A phenylalanine on a helix, with an arginine one turn away, is the landmark of this site on a rhodanese domain-containing protein from Actinomycetota. The binder is an antibody Fv. All structures and binding outcomes here are computer predictions, with nothing measured.

Target: MALGINNSPSIEPEQLEKLIQDGFKLIDVREQDEWNAGHHKSAEHIPMGMITDNMNKFKDSEKYIFVCRSGARSGRVTNFIASQDIESYNLSGGMKELQNFTEKIFNSEGNPGQII

Starting Fv: VH: QVQLQESGPGLVKPSETLSLTCTVSGGFSEDEYYVFGWIRQPPGKGLEWIGSIDQYGIALYNPSLKSRVTISVDTSKNQFSLKMNSMTAADTAVYYCAREVGTEVKSSLGFSRYIIAYWGQGTLVTVSS VL: QSALTQPPSVSGAPGQRVAISCTGSSAIIGARNKVHWYQQLPRTAPKLLIYGNDKRPSGVPDRFSGSQSGTSASLVITGLQPEDEADYFCQSTDSSTRAKVFGTGTKVTVL

Backbone model:
Amino acid sequence: MALGINNSPSIEPEQLEKLIQDGFKLIDVREQDEWNAGHHKSAEHIPMGMITDNMNKFKDSEKYIFVCRSGARSGRVTNFIASQDIESYNLSGGMKELQNFTEKIFNSEGNPGQII
Amino acid sequence: QVQLQESGPGLVKPSETLSLTCTVSGGFSEDEYYVFGWIRQPPGKGLEWIGSIDQYGIALYNPSLKSRVTISVDTSKNQFSLKMNSMTAADTAVYYCAREVGTEVKSSLGFSRYIIAYWGQGTLVTVSS
Amino acid sequence: QSALTQPPSVSGAPGQRVAISCTGSSAIIGARNKVHWYQQLPRTAPKLLIYGNDKRPSGVPDRFSGSQSGTSASLVITGLQPEDEADYFCQSTDSSTRAKVFGTGTKVTVL
Repeated sequence: MALGINNSPSIEPEQLEKLIQDGFKLIDVREQDEWNAGHHKSAEHIPMGMITDNMNKFKDSEKYIFVCRSGARSGRVTNFIASQDIESYNLSGGMKELQNFTEKIFNSEGNPGQII
Repeated sequence: QVQLQESGPGLVKPSETLSLTCTVSGGFSEDEYYVFGWIRQPPGKGLEWIGSIDQYGIALYNPSLKSRVTISVDTSKNQFSLKMNSMTAADTAVYYCAREVGTEVKSSLGFSRYIIAYWGQGTLVTVSS
Repeated sequence: QSALTQPPSVSGAPGQRVAISCTGSSAIIGARNKVHWYQQLPRTAPKLLIYGNDKRPSGVPDRFSGSQSGTSASLVITGLQPEDEADYFCQSTDSSTRAKVFGTGTKVTVL
């Protein structure tokens, strides 16, 4: 029996589109200005500081991918949400890496966005 | 492997604030993720979860207690703590600190389920004038 | 009042089988929730006995077994022994609030 496993599960940017097609929910935990400048069109925005106030939005029947700029903030969020028995994964390399693997980055006006 | 020890006053006056500390022997490894909790048990009664906190300070609380509870962590001291405001006689209980751990990998992507696995000895807190 | 209900007490003679039920709403015991069981010997802290519905940590005798079906979970003790006299608590997580919820507790008495 394996007790004491504490890890930060993650996925690579190349996997994202397939996982979204399989029903995984992408959550962007960056601040509002980062989101407004450019974000993945399939993402929902919940800034890191708002995660615990929004716990009721996370369903244990769904699977989540958290993303931030570089992966650090979203790694902490992923560990926390996974510790609450909600299947979740960190996007390795964050939006910085993801922008190299997708054309679906838009600003809040619907135009091509920038990762800041 | 990890041992937990509660410390703090055994007696608190009504309306005052309880302050308890849990010391985590063995410390914190930078390569591990840690989750801790506080649970209480009134004499002769059942267990009530108060809240949980990770080493980064992200906390979640029992909704019935949330308005008067704060849990904090200080990794440099290998400690986490509980403050509970506005104590009443109904808050008389044994207070336990605990550690939650991941169990088995649930998927090829590395997801694990967490459980409350290790408990301190408990400390009795009596609320009396 | 706890959302996980257990009988207040059960009893049996040494060698007998006892079962402890744990019942809650589908938000607390359902297809995705896992039930854990804790044994609390007199004047001691609770100890993890069963996790993930039916798994035993190292050192827990195989006369303890757990199961879950529908909105109910069960802890079964076979070959009851005097040292099994303790309080037993089930525990799950409320999927709507993410709060950890303990059952009302069951005192096992060995006759």

H: and L: mark heavy- and light-chain residues, numbered sequentially along each chain, and target residues have no prefix. At the start, CDR-H2 sits against that landmark pair, Phe80 and Arg76, while CDR-H3 covers much of the stretch from Ala82 to Tyr89. Each variant is compared with the reference, meaning the best design so far.

## Variant 1: H:Ile58→Tyr

The predicted affinity with H:Ile58→Tyr trails that of the reference by a wide margin. In CDR-H2, the isoleucine lies against Phe80, whereas the tyrosine variant cannot be placed reliably. Its polar hydroxyl may suit this greasy spot poorly, but there are no trustworthy contacts to check that against.

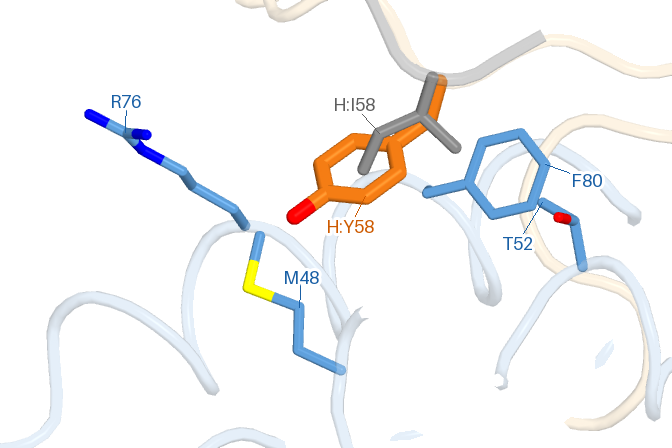
H:Ile58→Tyr laid onto the earlier pose, with the old side chain gray, the new one orange, and target Met48, Thr52, Arg76 and Phe80 blue. Throughout, dashed lines are the polar contacts of just the one model drawn; a bond that most other predictions lack is treated as absent in the text.

## Variant 2: H:Val35→Leu

With H:Val35→Leu, modelled affinity is improved, and the swap is carried forward. This CDR-H1 valine only grazes Ser83, and leucine grazes Gln84 too. Elsewhere, H:Val101 settles against Leu3, while H:Tyr33 loses its hydrogen bond to the Phe80 backbone. With so little direct contact, the longer side chain may act by adjusting the neighbouring loops.

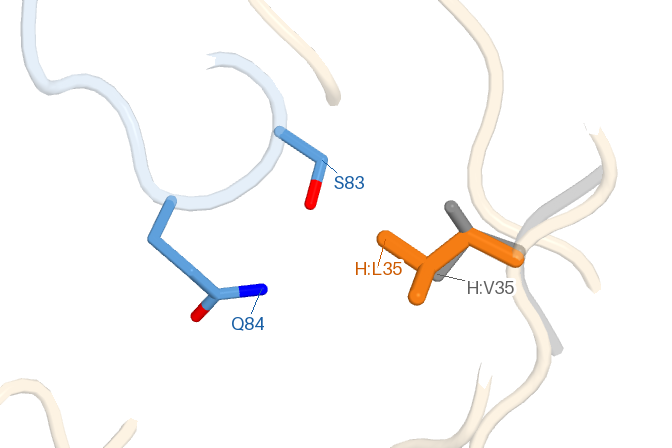
H:Val35→Leu beside target Ser83 and Gln84.

## Variant 3: H:Tyr114→Phe

Introduced into CDR-H3, H:Tyr114→Phe greatly improves predicted binding and gives the new reference. Both rings rest on Ser83, but phenylalanine also reaches Ile5. The H:Ala59 backbone gains a hydrogen bond to Thr52, and H:Val101 leaves Leu3. Dropping the hydroxyl plausibly helps in this pose, where the ring meets a nonpolar isoleucine, though the changes elsewhere could also contribute.

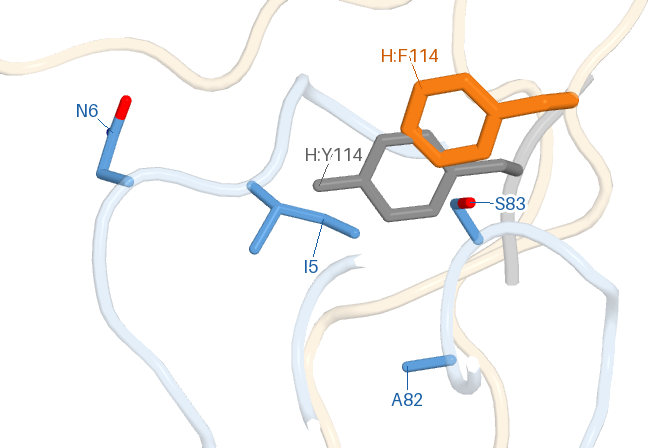
H:Tyr114→Phe with target Ile5, Asn6, Ala82 and Ser83.

## Variant 4: H:Gly102→Trp

The computed affinity with H:Gly102→Trp falls far below that of the reference, so glycine stays. This CDR-H3 glycine merely brushes Ala2. Tryptophan lies along Gly4, Ile5 and Asn6 and forms a backbone-to-backbone hydrogen bond with Gly4, but the pose shifts.

H:Val101 picks up Leu3 and L:Arg98 presses against Gln84, while H:Tyr33 loses Ser83, H:Ile58 loses Arg76 and H:Leu60 loses Met55. Making room for the indole seemingly costs more on the helices than it earns elsewhere.

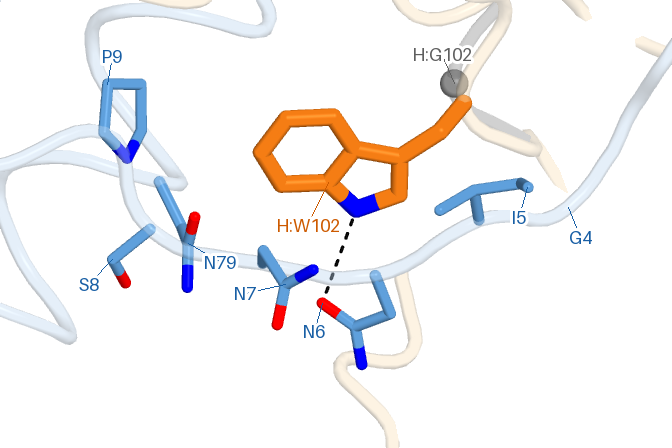
H:Gly102→Trp, with the old binder laid onto the new pose, near target Gly4 through Pro9 and Asn79.

## Variant 5: H:Ile58→Phe

For H:Ile58→Phe, predicted affinity is improved, and the swap joins the reference. By now the isoleucine contacts Met48, Arg76 and Phe80. Phenylalanine keeps these and adds Thr52 and Val77, while H:Leu60 closes onto Phe80 and Gln84. The H:Ala59 hydrogen bond to Thr52 disappears, as does a salt bridge from H:Lys66 to Asp53.

Fuller packing of this largely hydrophobic patch probably outweighs those polar losses. Since a ring fits, the hydroxyl looks like tyrosine's problem in variant 1, although that swap is made on a different background.

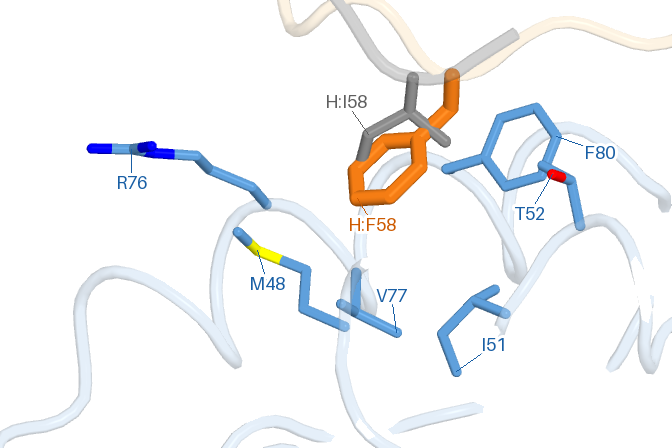
H:Ile58→Phe among target Met48, Ile51, Thr52, Arg76, Val77 and Phe80.

## Variant 6: H:Leu109→Glu

Placed in CDR-H3, H:Leu109→Glu has little effect on modelled binding and is not kept. Leucine's backbone hydrogen bond to Tyr89 gives way to glancing contact with Glu87 and Tyr89, and H:Val101 regains Leu3. The loss and gain may roughly cancel.

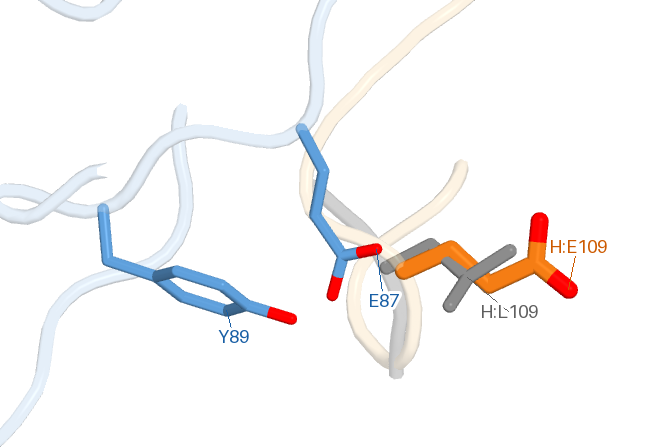
H:Leu109→Glu beside target Glu87 and Tyr89.

## Variant 7: H:Gly110→Tyr

The expected affinity with H:Gly110→Tyr about equals that of the reference, which stands. This CDR-H3 glycine skims Pro9, Ala82, Ser88 and Tyr89, while tyrosine sits more firmly on Pro9 and Ala82. Aromatic rings often pair well with proline, but here the closer contact brings no evident benefit.

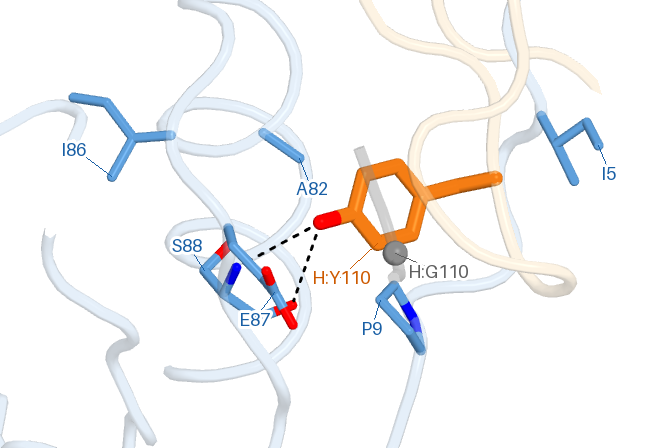
H:Gly110→Tyr, with the old binder laid onto the new pose, near target Ile5, Pro9, Ala82 and Ile86 through Ser88.

## Variant 8: H:Arg113→Val

With H:Arg113→Val, predicted affinity is essentially retained, and arginine stays in CDR-H3. Valine gives up the salt bridge to Asp85 and hardly reaches that residue. New contacts may compensate: H:Asp54 with Phe80, H:Val101 with Leu3, and L:Leu48 with Met1.

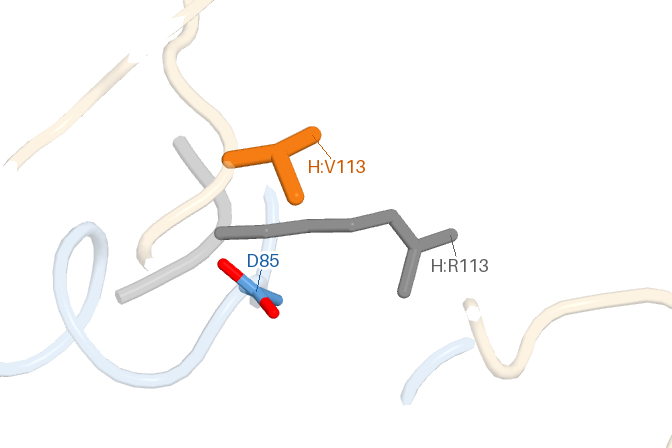
H:Arg113→Val next to target Asp85.

## Variant 9: H:Asp31→Lys

Introduced into CDR-H1, H:Asp31→Lys leaves computed binding about the same and is dropped. Either side chain just brushes Asn6, so the charge reversal is probably too peripheral to matter.

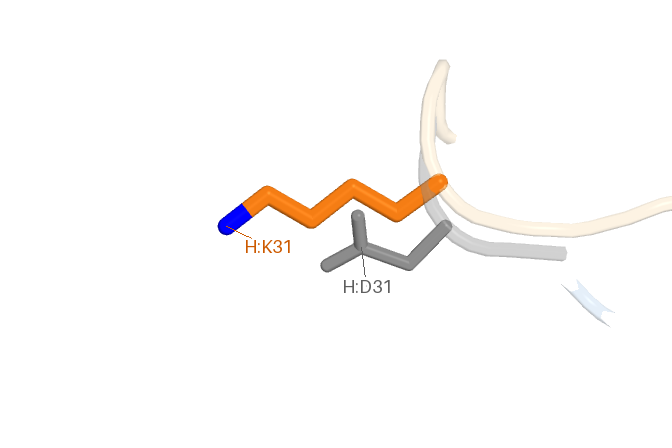
H:Asp31→Lys, with no target residue close enough to be drawn.

## Variant 10: H:Gly110→Leu

The modelled affinity with H:Gly110→Leu roughly matches that of the reference, so glycine remains. Its faint contacts are exchanged for a light touch on Asn7, and neighbouring H:Phe111 comes off Glu87. Leucine apparently finds no hydrophobic pocket to fill.

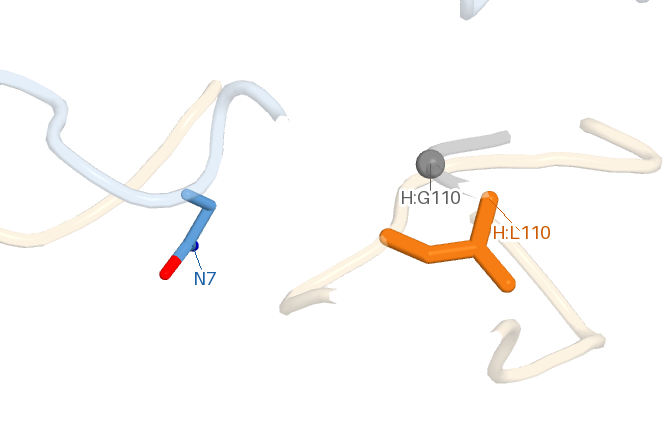
H:Gly110→Leu near target Asn7, with the old binder laid onto the new pose.

## Variant 11: H:Phe114→Tyr

For the reversal H:Phe114→Tyr, predicted affinity is about unchanged, and phenylalanine is kept. Both rings lean on Ser83. Unlike in variant 3, the reference phenylalanine no longer lies against Ile5, which may be why the hydroxyl now matters so little. A swap's value can depend on the design around it.

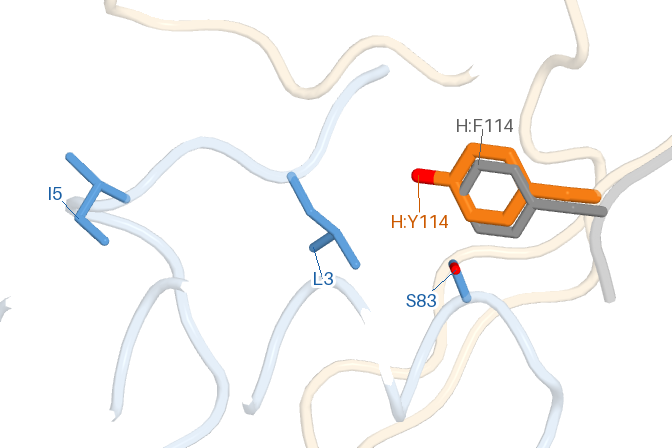
H:Phe114→Tyr with target Leu3, Ile5 and Ser83.

## Variant 12: H:Gly110→Lys

In this binder, H:Gly110→Lys has no appreciable effect on expected binding and is not adopted. Lysine replaces glycine's scattered light contacts with packing against Pro9 but forms no salt bridge, so its charge seems to go unused.

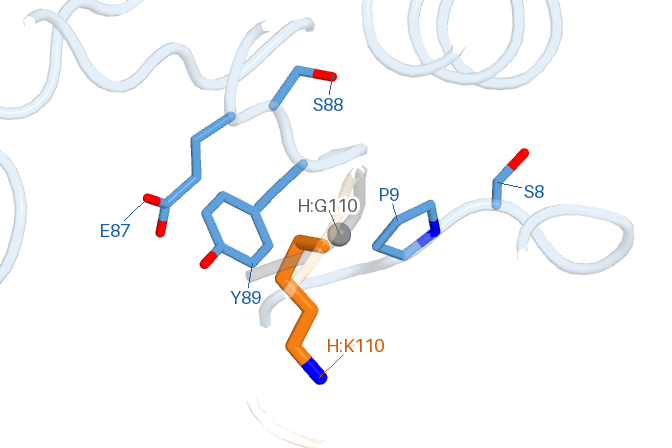
H:Gly110→Lys among target Ser8, Pro9, Glu87, Ser88 and Tyr89.

## Variant 13: H:Asp31→Glu

The computed affinity with H:Asp31→Glu is about level with that of the reference, and aspartate stays. The longer acid grazes Asn7 instead of Asn6. Together with the lysine result, this suggests a rim position indifferent to the sign of its charge.

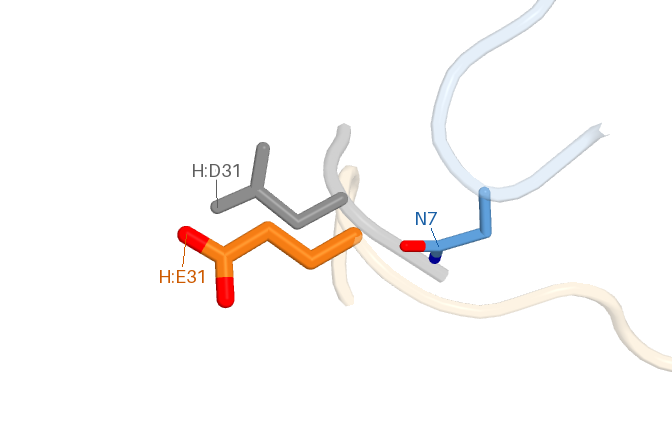
H:Asp31→Glu near target Asn7.

## Variant 14: H:Tyr33→Phe

With H:Tyr33→Phe, modelled affinity holds roughly steady, and the reference is unchanged. The CDR-H1 ring keeps Asn79 and Ser83 and adds Phe80, which H:Asp54 now contacts as well. The ring presumably does the work, with little help from the hydroxyl.

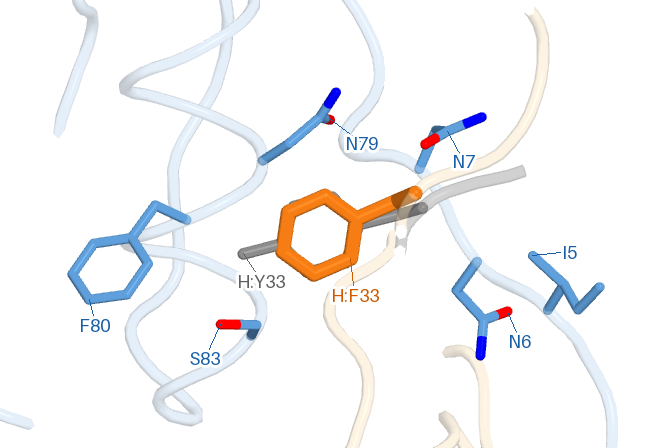
H:Tyr33→Phe with target Ile5 through Asn7, Asn79, Phe80 and Ser83.

## The resulting design

The best design is variant 5, carrying H:Val35→Leu/H:Ile58→Phe/H:Tyr114→Phe. It is predicted to bind far better than the start, with a confidently modelled interface.

Final Fv: VH: QVQLQESGPGLVKPSETLSLTCTVSGGFSEDEYYLFGWIRQPPGKGLEWIGSIDQYGFALYNPSLKSRVTISVDTSKNQFSLKMNSMTAADTAVYYCAREVGTEVKSSLGFSRFIIAYWGQGTLVTVSS VL: QSALTQPPSVSGAPGQRVAISCTGSSAIIGARNKVHWYQQLPRTAPKLLIYGNDKRPSGVPDRFSGSQSGTSASLVITGLQPEDEADYFCQSTDSSTRAKVFGTGTKVTVL

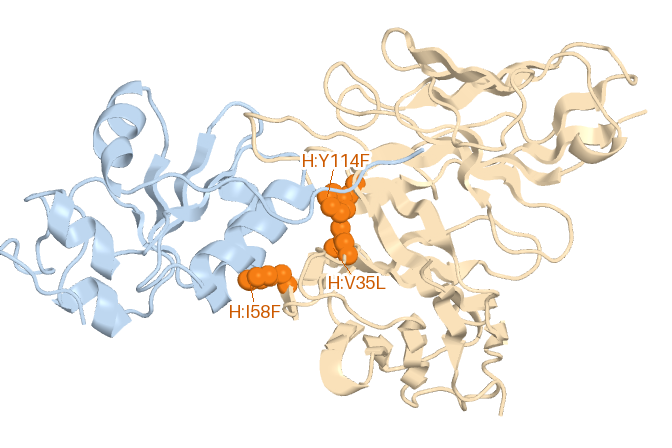
The whole final complex, target pale blue and binder pale orange, with side chains that differ from the start as orange spheres.

The predictions favor nonpolar packing on the target's helices: H:Phe58 in the patch around Met48, Val77 and Phe80, an aromatic ring at H:33 against Asn79 and Ser83, and leucine at H:35. Phenylalanine is the safer choice at H:114, though its advantage depends on context.

Several unvaried residues also carry the modelled interface. H:Tyr56 meets Arg76 and hydrogen-bonds to Asn79, H:Leu60 covers Phe80 and Gln84, and H:Phe111 lies across Ala82 and Asp85 through Glu87. L:Arg98 supplies a salt bridge to Asp60 and hydrogen bonds to the target backbone.

The swaps tried at H:31, H:109, H:110 and H:113 make little predicted difference, even when a salt bridge is lost. What the predictions warn against is tyrosine at H:58 and tryptophan-sized bulk at H:102, where new loop contacts come with lost packing on the helices.